# Reading a minibinder's interface with VapC

The surface this binder covers on the ribonuclease VapC, from Geodermatophilaceae, is largely helical, a patch of small and aliphatic side chains bordered by charged ones. The binder, 86 residues long, lays its first and third helices across it.

Target sequence: MRAYVDTSALAKLLKREPASAALRAWLATHEPELLSSALLATELHRVGLAYGLPRAEVGIVLAEVDLVRLTEAVLSQAERVPAAPGRTLGALDAIHLVSAQRVDLTTMLTYDDQLAAAAEHHGFTVVSPG

Starting binder: RFISIDKLRKLLRNFAEKLEEYKKRYGKKRLDREEIFEAKDEVLDENGITNPEKKAFFRRKAEKFLEWYLLEQEEEEEEEEEEEEQ

This is the structural model for those sequences.
């Protein structure tokens, strides 16, 4: 199976959190092909800085993910993609959602409530193990 | 999937450590292609990985990791050059 993954999910592989074991078990069971945006590399490295982790530790986690280009077309579509009714959708989450749509993914692996709500509204199956 | 995510993380961590050990051993900031290949083989040998499909999977992921590892080296070299010029 193929799944789009965001920073909230991958961060649980950098540091033990309550859902980290469930996430690792889900990944081991399903063995998904993980995709994300080139934006993820920036986001996850900044998480690593905040955690005081060596840059190599972040790179190890990023090696699992195929990163697609962040193009002007993606950015333009992200300006327009609607949030779920009554919800907000931040710019970075909009970029992730549009990136997933453009590669025809239908599974979103995330723990971010705004992205999850928007993804579900746009027909994704949202996965948040734990 | 030929190697679990948790095992791959351990292998790539060992790989990163091996690359830093080689830099110290040889007195280099940047390893050549053969030294990097030797580090990959040493990681596989130390972890008892003999299956060709598992080896190929590890090598592919290590190459992705190297894209970030080598980019970091280029940035460090550029920063050092800028500091020396100032």
């Amino acid at each position: 199976m193929r799944a789009y993954v965001d920073t909230s999910a991958l961060a649980k592989l950098l540091k033990r959190e309550p859902a980290s074991a469930a996430l690792r078990a889900w990944l081991a069971t399903h063995e998904p092909e993980l995709l994300s945006s080139a934006l993820l590399a920036t986001e996850l490295h900044r998480v690593g800085l905040a955690y005081g982790l060596p840059r190599a530790e972040v790179g190890i986690v990023l090696a699992e993910v195929d990163l697609v280009r962040l193009t002007e077309a993606v950015l333009s579509q992200a300006e327009r993609v609607p949030a779920a009714p009554g919800r907000t959708l931040g710019a970075l989450d909009a970029i992730h959602l549009v990136s997933a749509q453009r590669v025809d993914l239908t599974t979103m692996l995330t723990y971010d409530d705004q992205l999850a709500a928007a993804a579900e509204h746009h027909g994704f199956t949202v996965v948040s193990p734990g | 999937r030929f190697i679990s995510i948790d095992k791959l993380r351990k292998l790539l961590r060992n790989f990163a450590e091996k690359l830093e050990e080689y830099k110290k051993r040889y007195g280099k900031k940047r390893l050549d292609r053969e030294e990097i290949f030797e580090a990959k083989d040493e990681v596989l040998d130390e972890n008892g990985i003999t299956n060709p499909e598992k080896k190929a999977f590890f090598r592919r992921k290590a190459e992705k990791f190297l894209e970030w590892y080598l980019l970091e080296q280029e940035e460090e070299e550029e920063e050092e050059e800028e500091e020396e010029e100032q």

All structures and binding outcomes here are computed predictions, and none has been measured. Each trial makes several binder substitutions together and is compared with the best design so far.

## The front of helix 1

Were the binder to carry R1A+I5V+L12H, how would it fare? Likely worse, with no reliable pose predicted. Binder Arg1 pairs with target Glu64 and hydrogen-bonds to the backbone of Glu31, while binder Ile5 and Leu12 cover target Leu27 and Ile60. Losing a charge, trimming one hydrophobic side chain and making another polar could each contribute.

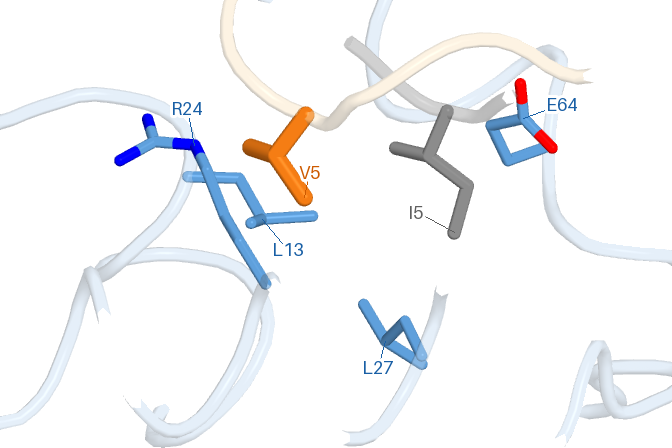
I5V, overlaid on the earlier pose near Leu27 and Glu64, with the old side chain gray, the new one orange and target residues blue. These views use one predicted model apiece and draw its polar contacts as dashes; the text counts only contacts that most of the models share.

Does I5M+A16Q+K61E bind tighter, looser or the same? Looser, by prediction, and its placement is uncertain. Methionine trades binder Ile5's branched shape for flexibility, and Ala16 only grazes target Ala56. Binder Lys61 donates a hydrogen bond to the backbone of target Ala63, which a charged glutamate side chain cannot do.

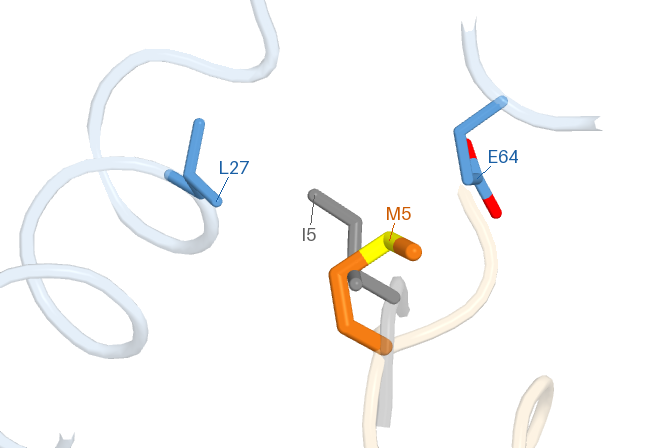
I5M, overlaid on the earlier pose beside target Leu27 and Glu64.

## The face of helix 3

Can we order R1Y+F65Q+W68R without fear of losing binding? No, predicted binding drops and the pose becomes unreliable. Binder Phe65 lies over target Ala56, Gly59 and Ile60, and binder Trp68 meets target His45. Polar replacements probably cover that surface poorly, and Tyr1 cannot keep the salt bridge.

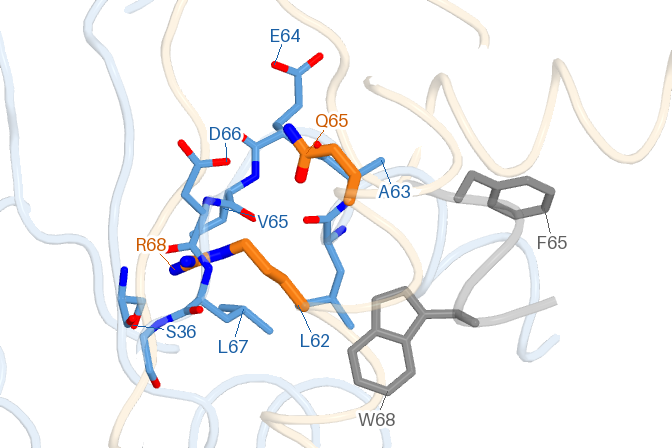
F65Q and W68R, overlaid on the earlier pose near target Leu62, Ala63 and Leu67.

How would R9T+K61E+F65L compare? Likely worse, without a dependable pose. Threonine removes binder Arg9's positive charge from beside target Arg24, but also its hydrogen bond to the backbone of target Leu13. Glu61 again lacks a donor, and Leu65, though hydrophobic, has no flat ring.

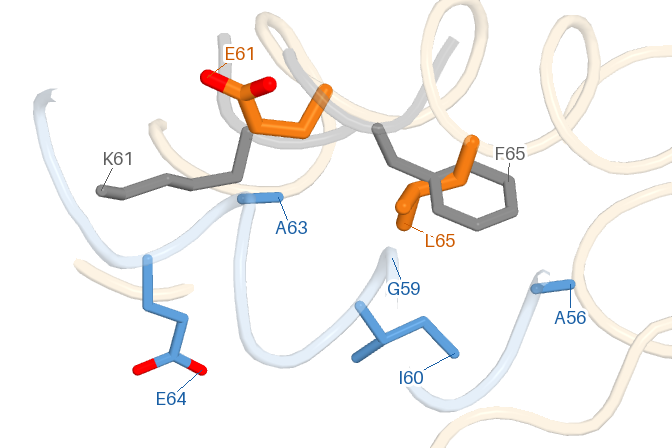
F65L and K61E with target Ala56, Gly59, Ile60 and Ala63.

What is the verdict on R1Q+F65D+E72D? Looser in the prediction, which settles on no clear arrangement. Asp65 brings a charge to a nonpolar patch. Binder Glu72 forms a salt bridge with target Arg55 that the shorter aspartate may struggle to reach, and Gln1 gives up another charge pair.

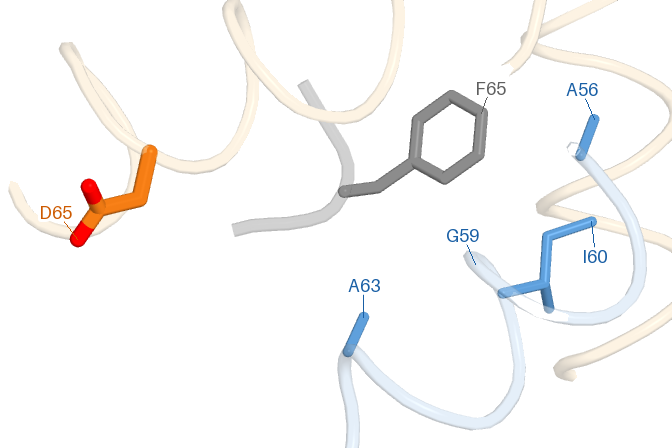
F65D, overlaid on the earlier pose by target Ala56, Gly59 and Ile60.

Is K61I+F65I+E72Y safe to order? No, binding is expected to fall, and the pose is in doubt. The binder loses the donor at 61, the charge at 72 and the ring at 65. Since target Gly59 has no side chain, it plausibly leaves a shallow floor that suits a ring better than isoleucine.

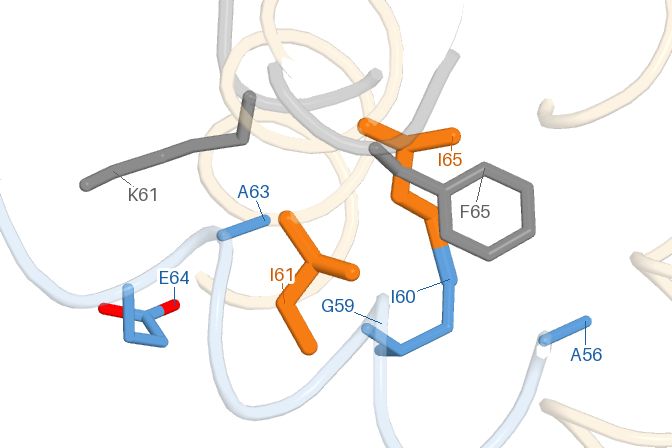
F65I and K61I with target Gly59, Ile60, Ala63 and Glu64.

## Around target Ile60 and Glu64

Suppose the binder carries D6L+R9L+R13K: how does it fare? Far better, the prediction says, and all three are carried forward. Binder Leu9 rests against target Ile60, Val61 and Glu64, where arginine touched Ile60 and held a like charge near Arg24. Leu6 takes over aspartate's contact with target Arg24, and binder Ile5 gains packing and a backbone hydrogen bond at target Glu31. Lys13 loses the salt bridge to target Glu57. Better hydrophobic cover and relieved repulsion probably outweigh the lost polar bonds, though no substitution is isolated.

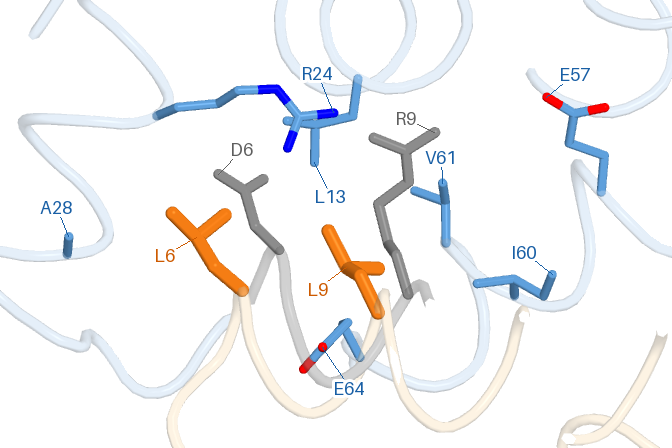
R9L and D6L with target Leu13, Arg24, Ile60, Val61 and Glu64.

Tighter, looser or the same for R1K+L9E+K61G+K64D? Much looser, as modelled, with no trustworthy pose. Binder Lys64 pairs with target Asp66, so aspartate there probably turns attraction into repulsion. Glu9 puts a charge where leucine met target Ile60 and Val61, and Gly61 removes the side chain that reached toward target Ala63.

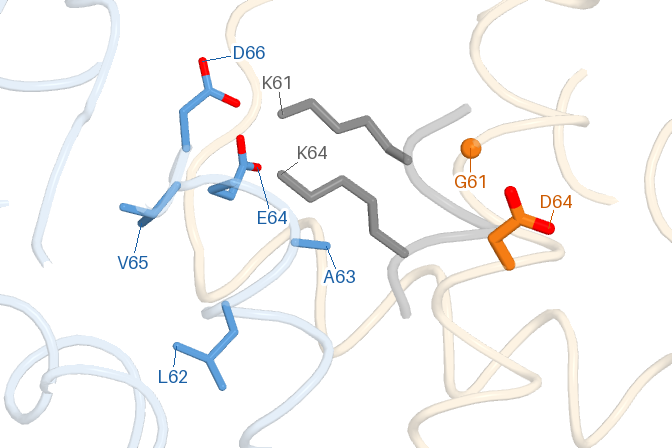
K64D and K61G, overlaid on the earlier pose along target Ala63, Glu64 and Asp66.

Could we order L8M+W68Y+E80A without losing binding? Yes, predicted binding improves, and this becomes the best design so far. Binder Met8 touches target Glu64 as leucine did. Tyr68 keeps tryptophan's contacts with target His45, Gly59 and Leu62 but loses Ala41, and position 80 stays off the interface. Binder Lys64 gains a hydrogen bond to the backbone of target Ala63, while binder Ile5 and Leu9 slip away from target Glu64. These mixed shifts do not clearly explain the gain.

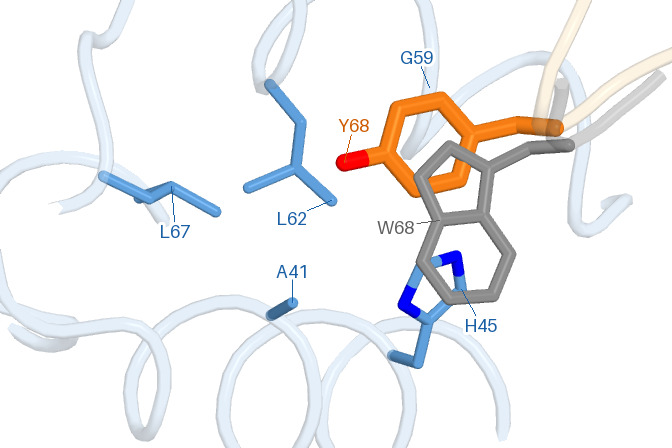
W68Y with target Ala41, His45, Gly59 and Leu62.

How would the binder do with L9E+L12N+L71H? Likely far worse, with no convincing placement. Binder Leu9 and Leu12 both lean on target Ile60, and polar replacements would have to shed water to cover it. Binder Leu71 only brushes target Arg55, so it seems a less likely cause.

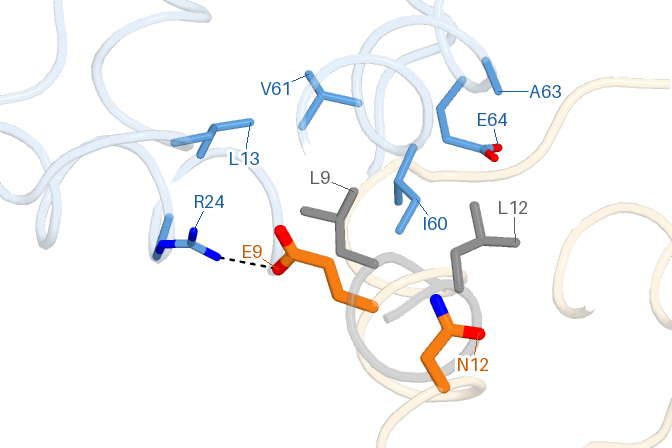
L9E and L12N with target Ile60, Val61 and Glu64.

## The far end of the contact on helix 3

What about Y26L+Y69F+L70K: tighter, looser or the same? About the same by prediction, so it is not kept. Binder positions 26 and 70 make no lasting target contact before or after. Phe69 settles against target Ala56, which tyrosine only skimmed, and binder Tyr68 trades target Gly59 for Ala63 and Leu67. New contacts need not add up to an advantage.

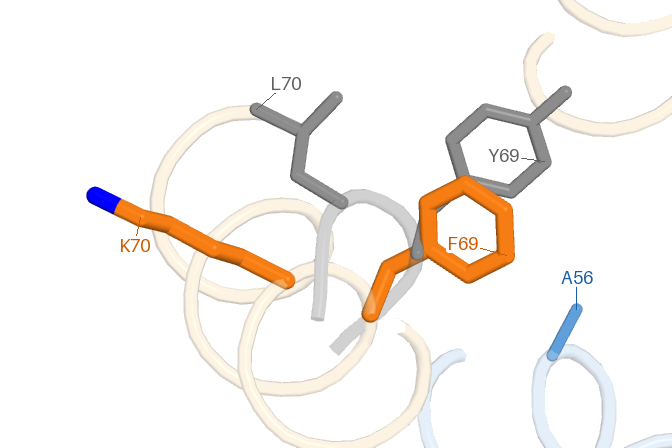
Y69F and L70K with target Ala56.

Can we safely order L9R+L12M+Y68E+Y69T? No, predicted binding falls sharply and the pose is unresolved. Arg9 may restore the repulsion with target Arg24, though the starting design held a pose despite it. Glu68 replaces a ring lying over target Gly59 and Leu62 with a charge, and Met12 reshapes the contact with target Ile60.

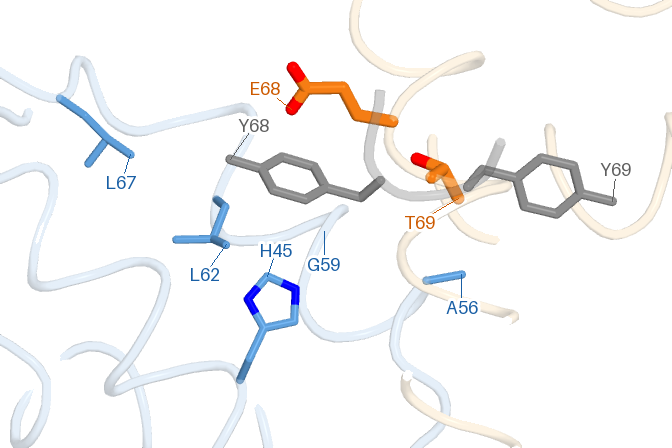
Y68E and Y69T, overlaid on the earlier pose near target His45, Ala56, Gly59 and Leu62.

Were we to make L6D+R30K+D41K+E72Q, what would follow? Binding is predicted to weaken. Binder Asp6 forms a salt bridge with target Arg24, and Gln72 keeps a hydrogen bond to the backbone of target Ala56 while adding one at Arg55. Binder positions 30 and 41 stay clear of the target. Contacts with target Glu64 grow, but binder Ile5 loses its packing at target Glu31, and binder Lys64 its bond to target Ala63. An exposed salt bridge may be worth less than leucine's packing, but the cause is not isolated.

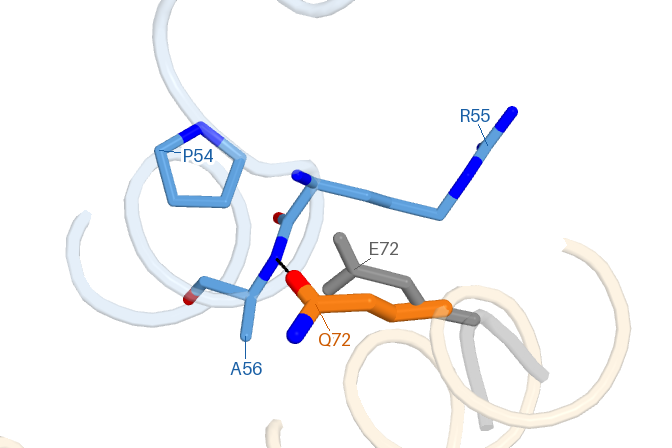
E72Q with target Pro54, Arg55 and Ala56.

## The borders at target Arg24 and Asp66

Does I5L+L6F+F65M tighten, loosen or preserve binding? It is predicted to loosen it greatly, leaving no credible pose. Binder Ile5 fits against target Glu31 and Pro32, Leu6 against target Arg24, and Phe65 over target Gly59 and its neighbours. Every replacement is hydrophobic, which suggests that shape matters at one or more of these sites.

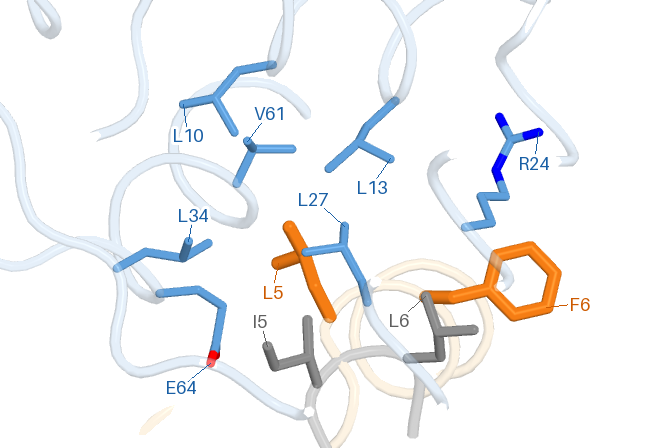
I5L and L6F with target Leu13, Arg24, Leu27 and Glu64.

Is K13Q+K64H+F65L an order we can place without worry? No, a large drop is predicted, with the binder's position uncertain. Binder Lys13 has little contact to lose. Binder Lys64, however, bonds to the backbones of target Ala63 and Val65 and pairs with Asp66, a job for which histidine is short and mostly neutral. The ring at 65 is also gone.

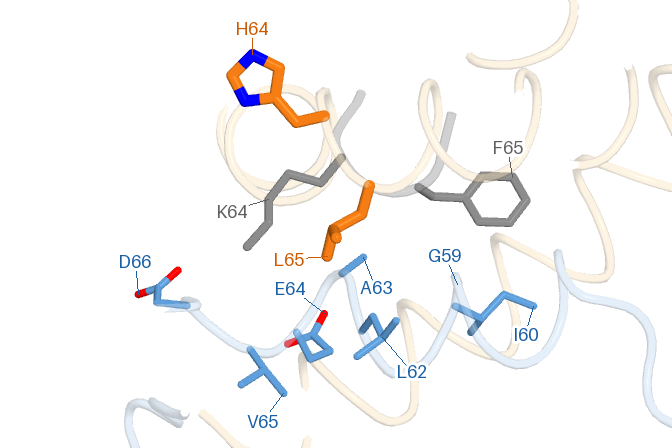
F65L and K64H, overlaid on the earlier pose near target Ile60, Ala63, Val65 and Asp66.

How would S4K+L6W+K61H+L71W fare? Likely far worse. Binder Lys4 lies against target Glu31, which serine hardly reached, and Trp6 extends from target Arg24 to Leu13. But His61 swaps the hydrogen bond at target Ala63 for contact with Glu64, Trp71 leaves the interface, and binder Ile5 loses target Pro32. The extra bulk may unsettle the fit.

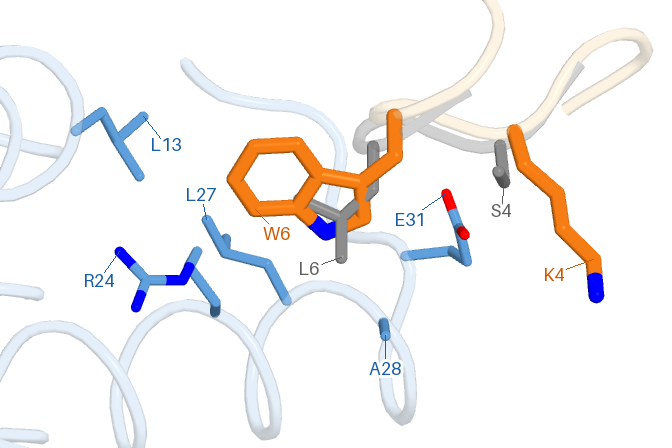
L6W and S4K with target Leu13, Arg24 and Glu31.

## Along the target helix from Arg55

What is the verdict on R1T+Y68M+E72Q? Looser, as computed. Binder Thr1 loses arginine's salt bridges to target Glu31 and Glu64. Met68 reaches the same target residues as tyrosine, and Gln72 moves its hydrogen bond from the backbone of target Ala56 to Arg55 while touching Pro54. The lost charge pairs are the most visible cost, though the other substitutions may contribute.

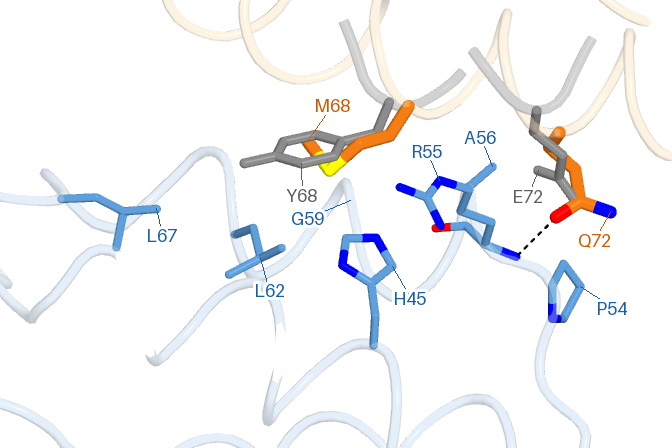
Y68M and E72Q with target His45, Arg55, Gly59 and Leu62.

Can L9E+K64L+F65H be ordered without risk to binding? No, the model expects a steep loss and finds no firm pose. Binder Leu64 cannot pair with target Asp66, and Glu9 again confronts target Ile60 with a charge. His65 is a ring, but a smaller, more polar one than phenylalanine.

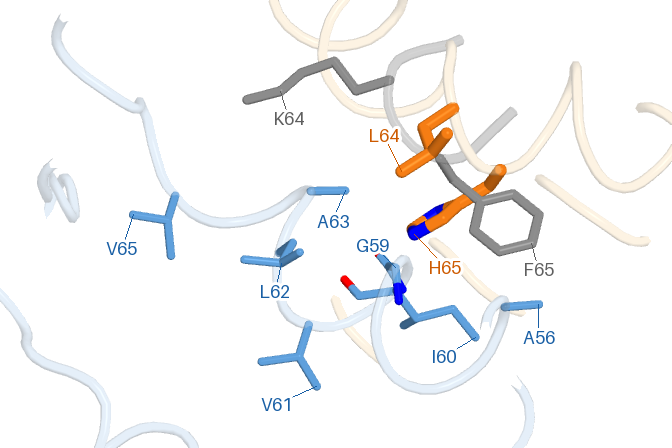
F65H and K64L with target Gly59, Ile60, Ala63 and Val65.

Were the binder to carry A16Y+K64R+L71A+E72Q, how would it compare? Likely better, and the set is kept. Binder Tyr16 spans target Ala56, Glu57 and Ile60, where alanine made no lasting contact, and binder Lys13 now also meets that isoleucine. Arg64 preserves the bonds to target Ala63 and Asp66, though not Val65. Ala71 sits closer to target Arg55, and Gln72 hydrogen-bonds to the backbones of target Arg55 and Ala56. Tyr16 is a plausible source of the gain, since Gln72 also appears in designs predicted to be weaker, but it is never tried alone.

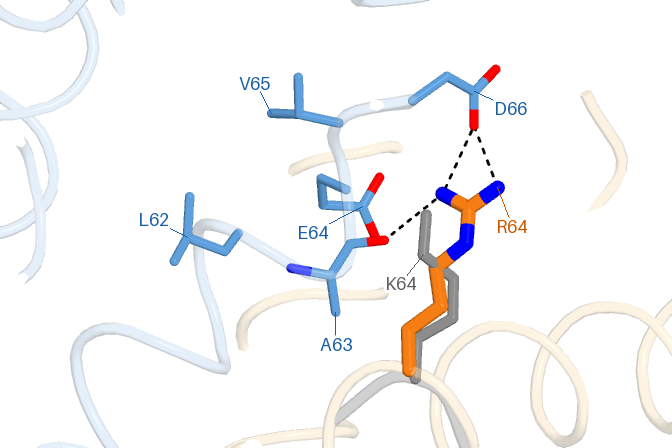
K64R with target Ala63, Val65 and Asp66.

## What this surface asks of a binder

The best design overall combines D6L+R9L+R13K, L8M+W68Y+E80A and A16Y+K64R+L71A+E72Q. It is predicted to bind far better than the start, with a confidently modelled interface.

Final binder: RFISILKMLKLLKNFYEKLEEYKKRYGKKRLDREEIFEAKDEVLDENGITNPEKKAFFRRKAERFLEYYLAQQEEEEEEAEEEEEQ

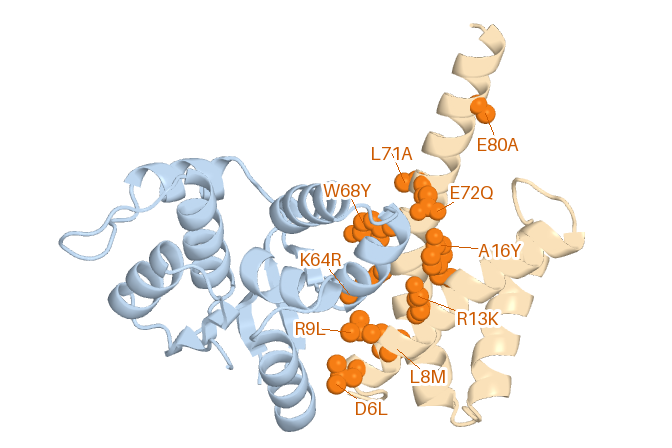
The final complex, with the target pale blue, the binder pale orange and side chains that differ from the start as orange spheres.

The predictions favor a hydrophobic centre around target Ile60, made by binder Leu9, Leu12, Tyr16 and Phe65, with Tyr68 over target Gly59 and Leu62. At the front of helix 1, they favor Ile5 against target Leu27, Glu31 and Pro32, and a moderately sized Leu6 beside target Arg24.

Around the rim, they favor long polar side chains. Binder Arg1 pairs with target Glu64, Lys13 with target Glu57, Arg64 with target Asp66, and Glu75 with target Arg55. Binder Lys61 and Gln72 hydrogen-bond to exposed target backbone.

They disfavor charged or polar residues at binder positions 9, 12 and 65, a charge at 68, and loss of the positive side chains at 1, 61 and 64. Every variant that replaces Ile5 or Phe65, even conservatively, loses its reliable pose. Because substitutions always come in groups, these preferences are inferences from recurring patterns in the predictions.